# Designing a minibinder against a bacterial ABC transporter ATP-binding protein

Target sequence: MSKVIFSNITKRFPGVAGATAVDKLNLTIEEGTLVTLLGPSGCGKTTTLRMLAGFETPSDGTITIGGRDVTNVPVNARNVGMVFQSYALFPHMTVRENVEYGVRLLNLPKAEMKDRVNTILETMALAHYADRSPSRLSGGQQQRVALARAVVTQPKVLLFDEPLSNLDAQLRERMRDELRAIQLRLGITSLYVTHDQSEAMAISDRVVVMRNGAIEQDDSPLNVYSRPGTGFVAEFMGKANILEGKVEAVDDTTVRVRIASTVAFTLARNDRAFKIGQDVRCVVRPEHIRVDVAGTMEAKVRRVVFQGAYVEYLTDLEGQECVFLDTDYYKSGVAEVGQTVKLAIDSRPVWILPENEANALGKAA

Starting binder, 77 residues: MKPIDGLNEEAIEELHEEFSKELKEEAKEAGAEELHEEYLKAYEEIKKLTKNPYEQLVLLIQGYFYLKSKIKEALEQ

The two are predicted to dock like this:
Amino acid sequence: MSKVIFSNITKRFPGVAGATAVDKLNLTIEEGTLVTLLGPSGCGKTTTLRMLAGFETPSDGTITIGGRDVTNVPVNARNVGMVFQSYALFPHMTVRENVEYGVRLLNLPKAEMKDRVNTILETMALAHYADRSPSRLSGGQQQRVALARAVVTQPKVLLFDEPLSNLDAQLRERMRDELRAIQLRLGITSLYVTHDQSEAMAISDRVVVMRNGAIEQDDSPLNVYSRPGTGFVAEFMGKANILEGKVEAVDDTTVRVRIASTVAFTLARNDRAFKIGQDVRCVVRPEHIRVDVAGTMEAKVRRVVFQGAYVEYLTDLEGQECVFLDTDYYKSGVAEVGQTVKLAIDSRPVWILPENEANALGKAA
Amino acid sequence: MKPIDGLNEEAIEELHEEFSKELKEEAKEAGAEELHEEYLKAYEEIKKLTKNPYEQLVLLIQGYFYLKSKIKEALEQ
């Protein structure tokens, strides 16, 4: 198992002035953990993975694996495994032969190579299928063969390049869970690149949200979702109402914020400084708003979308758009466009965005 | 093997030609010329299996060492 450290990593591509794909990236992947890179197209996540793999050379900075500087080590000498979105299994080879294809680069004695292949086939629950063609396997079994081929060399690090992006939703969830279970069983240090927030939330020890070649937030899945550092992260991780409010009161441990004439929250201050009259932005997730006869929030329904497990409402709250999900529509009924509904907000998960995020964007002078 | 900046189809073909040339000579010396043919079949199969040049590169490198290992075994018999 090996710790991975990116130290001040920069990647510039020739031909476009200011075209920096990754800018002074500092990232640590702790031994035996899985870190996921998330972000929009062009954020630098794929370039970061490629630099760790040896497919791209950093313009500046260093990469270490297990204390060894690998920055200029070629691909075949880095001792990393790769898992791609295609399985790319050879149909004329058996399962055993496909896995063996991965291990021969180590130039091991025949007996040791055979033992490694047999051991990984057992670990992946593929031993029964070892002499079969991969064409006779399920998609999940084929993926396990591809993963076995990638890890049979006992790599120090395992790299996943959008490995599930071609699968339908139901199969993706099952394969995701199997992939994480295997990563945990092997205890292998891993970097996972995806644009799917639900994958990242489900499998990661840490989630790194990237934007414009830089880290926007590096945190546990829970904290990225519940305590986003910027409005970008808040909206990227899921549907969010970012509601403007003003600070009404501050005491030693709490802050009171008003977002509408009838809606105010008393929130933990978390050792942050606030002033009465200060403008703030509050993150309120749609799932934390409910229809409630005792609720103080009155909002006018603008759109209604039935989704089966819940009804999604777009509403107007005193000039601000507010979206909520009603999972209890058996009780509350389905409201009509133009109707005013009484709502309650669970204030416990309400999060005030940090003030300085506005400076994170390049803005025209 | 050298690091490759900006991998594309041309870079993959260039590497393939280099690997093919080396394996052909070594397989001939080992009296195992069928192993070079096996490498050529693997290359064509790799092109069918994936269009991602980074995945092609990984499989091509693995195939090169796979066949080099088998050629070495043939020499030692």

The site on the target included exposed aromatic residues (F55, F84, F90 and Y101), polar ones such as N76 and S86, and the charged R50 and R104. The binder met this surface with its N-terminal loop, helix 2 and, most extensively, helix 3.

All structures and binding effects described here were computed rather than measured. Each trial was compared with the parent, meaning the best design so far. Substitutions came in groups, so the contribution of any one was a matter of inference.

## Trial 1: Y54D/F65Y

The Y54D/F65Y form of the binder was predicted to grip the target more tightly, and it became the parent. On helix 3, Y54 had rested against target R50, F55 and F84. Aspartate kept those contacts and added a salt bridge to R50, which plausibly outweighed repulsion from nearby target D161. Farther along the helix, Y65 stayed against target L105 while hydrogen bonding to N76, a bond that a phenylalanine side chain cannot make. The binder's N-terminal loop also gained contacts with target T57.

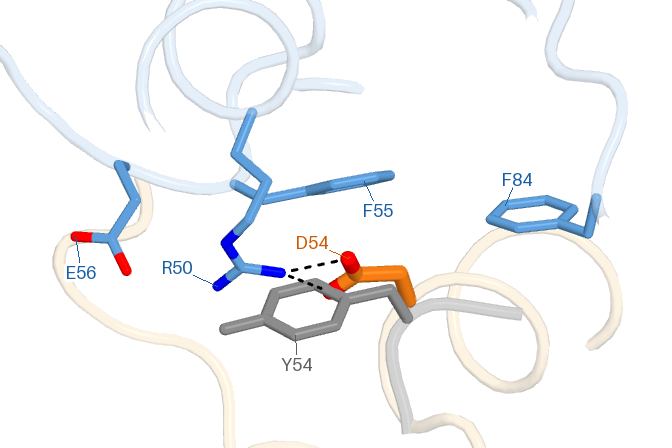
Y54D beside target R50, F55 and F84, with the old side chain gray, the new one orange and target residues blue. Dashes in these pictures mark polar contacts in a single prediction; only those that persist from model to model count as bonds in the text.

## Trial 2: E55Q/L57M

With E55Q/L57M, predicted binding improved, and both helix 3 substitutions were carried forward. E55 had hydrogen bonded to target S86, whereas Q55 bonded to that residue's backbone. Glutamine can donate a hydrogen bond, unlike charged glutamate, which may suit this spot. M57 kept leucine's contact with target F55 but left V75. Meanwhile, the backbone of binder L7 gained hydrogen bonds to target R50 and F55.

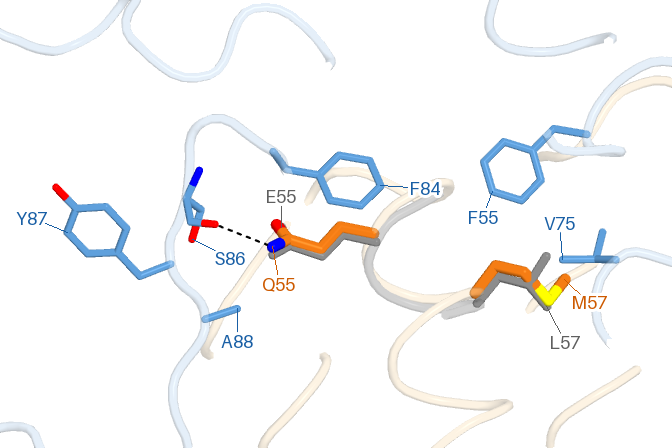
E55Q/L57M with target F55, V75, F84 and S86.

## Trial 3: D54Y/Q55E/Y65F

For D54Y/Q55E/Y65F, the predicted outcome was a large loss of affinity, so the parent stood. These reversions left M57 as the only difference from the start. The salt bridge to target R50 disappeared, along with the hydrogen bonds to target N76 and the S86 backbone, and those made by binder L7. Together, these polar contacts appeared to matter.

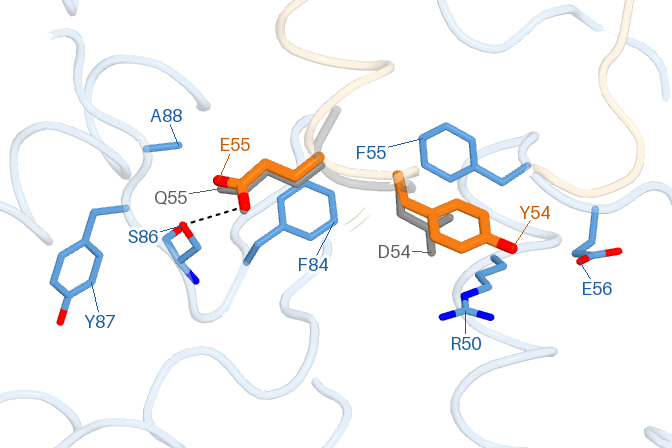
D54Y/Q55E with target R50, F55, F84 and S86.

## Trial 4: N52K/Q62L/S69N

The change N52K/Q62L/S69N was computed to be strongly destabilizing for binding and was dropped. Loop position 52 only grazed the target, before and after. On helix 3, L62 kept glutamine's contacts with target Y101 and G102 but brought a nonpolar group against R149. N69 bonded to the backbone of target R104 without serine's packing, and binder L59 lost its backbone hydrogen bond to target Y101. A poorer polar fit may explain the decline.

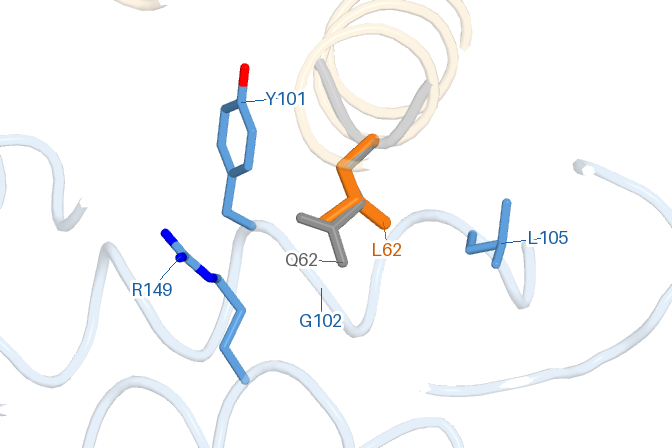
Q62L with target Y101, G102, L105 and R149.

## Trial 5: Q62N/Y65R

Variant Q62N/Y65R had lower predicted affinity than the parent and was set aside. N62 retained the contacts with target Y101 and G102. R65 bonded to the backbone of target N76, but gave up tyrosine's packing on L105 and placed a positive charge near R104. Repulsion was a likely cost, since binder S69 and E73 also lost their hydrogen bond and salt bridge to R104.

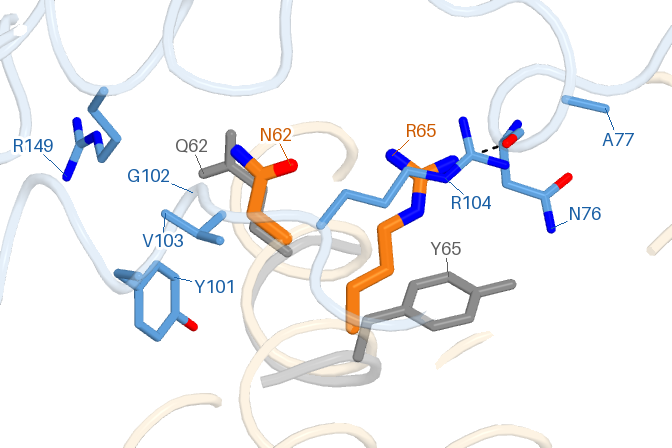
Q62N/Y65R with target N76, Y101, G102 and R104.

## Trial 6: I4L/E73D

The I4L/E73D form was predicted to hold the target less tightly and was not kept. Locally, both substitutions added contacts. L4, in the loop, remained bonded to target T57 and reached F55, while D73, on helix 3, formed salt bridges with target K110 as well as R104. However, binder D5 and L7 lost hydrogen bonds, suggesting that a less well seated loop outweighed the gains.

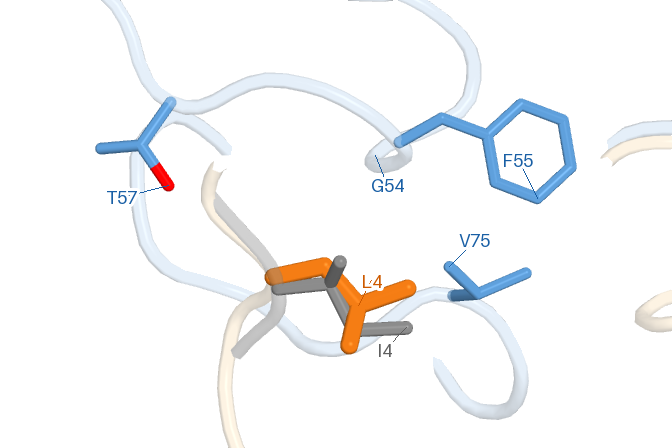
I4L with target G54, F55, T57 and V75.

## Trial 7: I4V/L59D

With I4V/L59D, modelled binding weakened greatly, and the parent was retained. V4 preserved the backbone hydrogen bond to target T57. On helix 3, D59 preserved the one to target Y101 and added a salt bridge to R149. Stripping water from a carboxylate beside aromatic Y101 may have cost more than that bridge returned. Binder G6 and L7 also lost backbone hydrogen bonds.

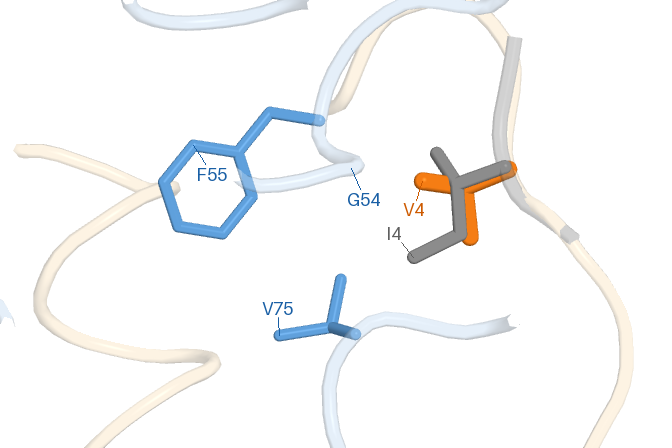
I4V with target G54, F55 and V75.

## Trial 8: I46V/Q55W

For I46V/Q55W, the prediction was a steep loss of affinity, and the pair was discarded. On helix 2, the smaller V46 still touched target F90. W55 spread over target F84, Q85 and S86 but lacked glutamine's bond to the S86 backbone, and binder L7 lost its bond to target R50. Added bulk seemed a poor replacement for hydrogen bonding.

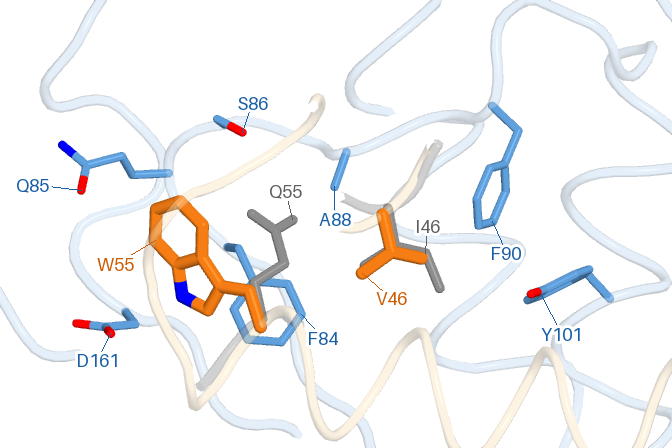
I46V/Q55W with target F84, Q85, S86 and F90.

## Trial 9: E45L/Q55E/M57L

The computed verdict on E45L/Q55E/M57L was that it destabilized binding, leaving the parent in place. On helix 2, L45 kept glutamate's contact with target F90 but lost P91. The other substitutions undid trial 2: L57 regained target V75, and E55 bonded to S86 but no longer to its backbone. Either the lost packing or the altered hydrogen bond could have contributed.

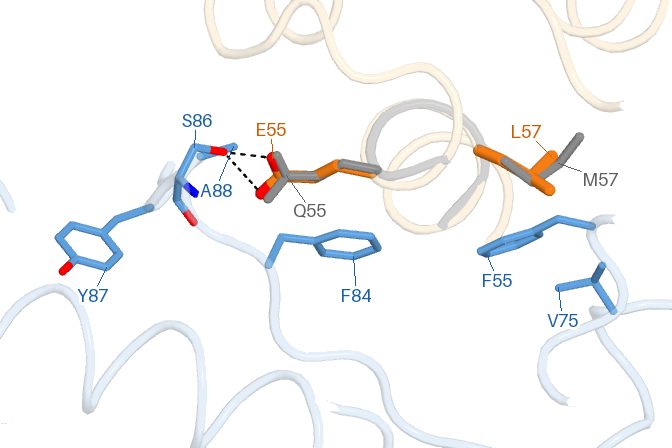
Q55E/M57L with target F55, V75, F84 and S86.

## Trial 10: P3V/A42L/I61Y

Variant P3V/A42L/I61Y had higher predicted affinity and became the parent. In the loop, V3 touched target P74 as well as N72. On helix 2, A42 had scarcely reached target F90 and Y101, whereas leucine packed against both, as binder L59 now did too. On helix 3, Y61 kept isoleucine's contacts with target V75 and N76 and extended to L105. The gain probably came from covering more nonpolar surface.

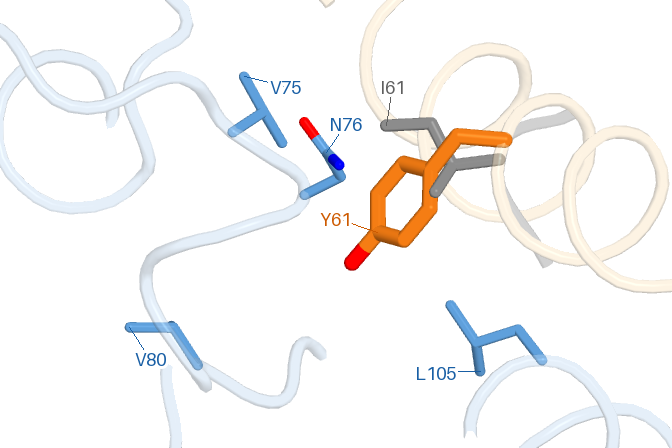
I61Y with target V75, N76, V80 and L105.

## Trial 11: L7F/Y65L

The L7F/Y65L form had a looser predicted grip and was rejected. F7 reproduced leucine's backbone hydrogen bonds and its packing on target F55. The shorter L65 kept target L105 but no longer reached N76, although binder Y61 gained a hydrogen bond there. Binder I4 and G6 lost backbone bonds, so both shorter reach and a disturbed loop were possible causes.

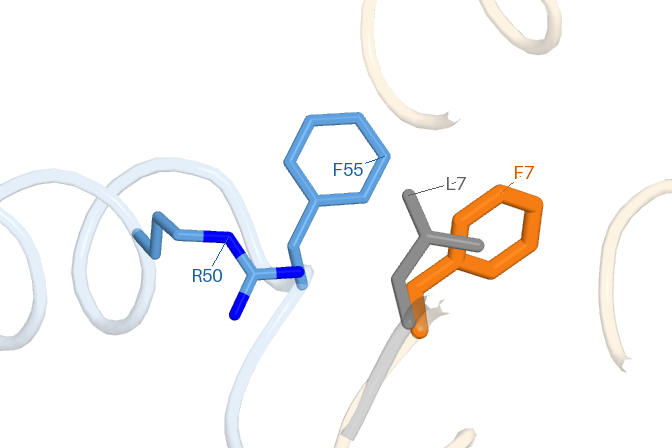
L7F with target R50 and F55.

## Trial 12: L49F/Q55E

With L49F/Q55E, predicted binding weakened, and neither substitution was kept. On helix 2, F49 added target P91 to leucine's contacts with A88, L89 and F90. E55 lost target A88 and glutamine's bond to the S86 backbone. This again fitted a preference for glutamine, though a cost from F49 could not be excluded.

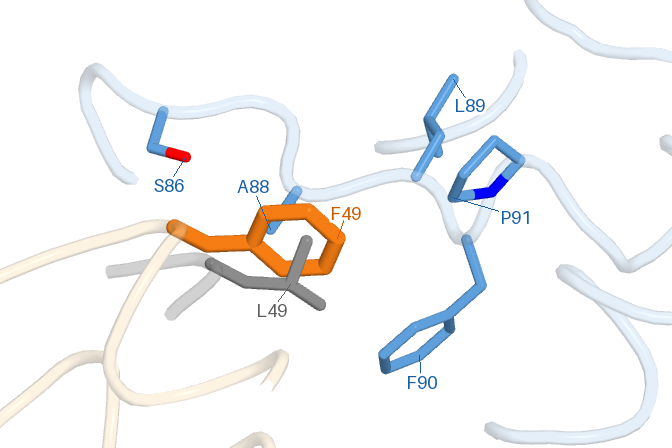
L49F with target A88, L89, F90 and P91.

## Trial 13: I4T/D54N

For I4T/D54N, a large loss of affinity was predicted, and the parent remained. T4 lost the backbone hydrogen bond to target T57, and binder M1 and V3 also shed contacts. N54 still lay against target F55 and F84 but lost the salt bridge to R50. Asparagine resembles aspartate in size, which pointed to a need for the charge, although the loosened loop could also explain the result.

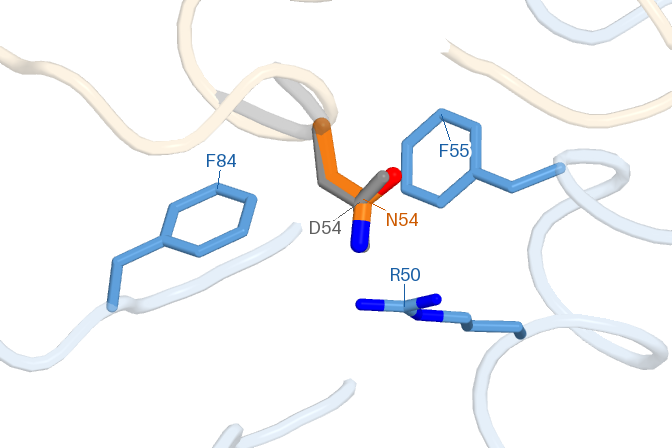
D54N with target R50, F55 and F84.

## Trial 14: V3L/L7M

The change V3L/L7M was modelled as destabilizing for binding and was not adopted. L3 kept target N72 but lost P74. M7 held on to target F55 but lost the backbone hydrogen bond to R50, and binder G6 lost its bond to target E56. Even conservative substitutions seemed able to unsettle this loop.

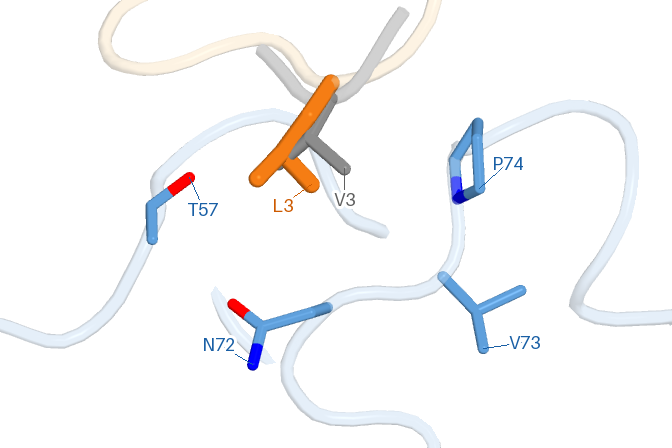
V3L with target T57, N72, V73 and P74.

## What this target wants from a binder

The best design came from trial 10. It carried P3V/A42L/Y54D/E55Q/L57M/I61Y/F65Y and was predicted to bind far better than the start, with a confidently modelled interface.

Final sequence: MKVIDGLNEEAIEELHEEFSKELKEEAKEAGAEELHEEYLKLYEEIKKLTKNPDQQMVLLYQGYYYLKSKIKEALEQ

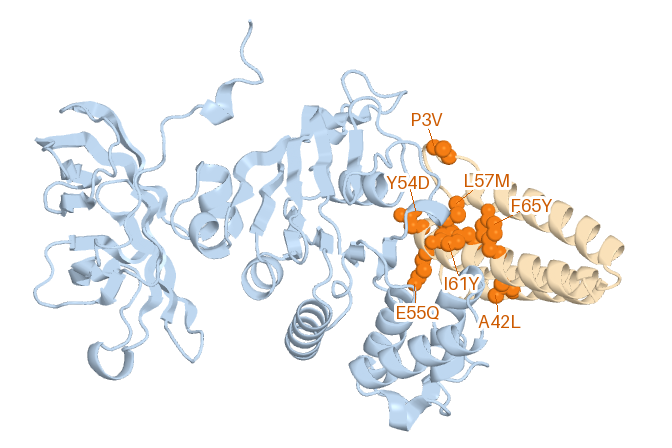
The final complex, with the target pale blue, the binder pale orange and side chains that differ from the start as orange spheres.

On binder helix 3, the predictions favored a small acidic residue at 54 to pair with target R50, and glutamine at 55 to bond with the target's S86 backbone. They also favored tyrosines at 61 and 65, large enough to span target N76 and L105. Nonpolar side chains covered the target's aromatics: binder L42, I46, L49 and L59 gathered around target F90, while binder M57 and V58 met target F55 and F84. The N-terminal loop fared best with V3, I4 and L7, its backbone bonded to target R50, F55, E56 and T57.

The predictions argued against positive charge near target R104, aspartate at binder position 59, glutamate or tryptophan at 55, and replacing Q62, although none of these was tested alone. Extra side-chain contacts generally did not pay when the loop's backbone hydrogen bonds were lost.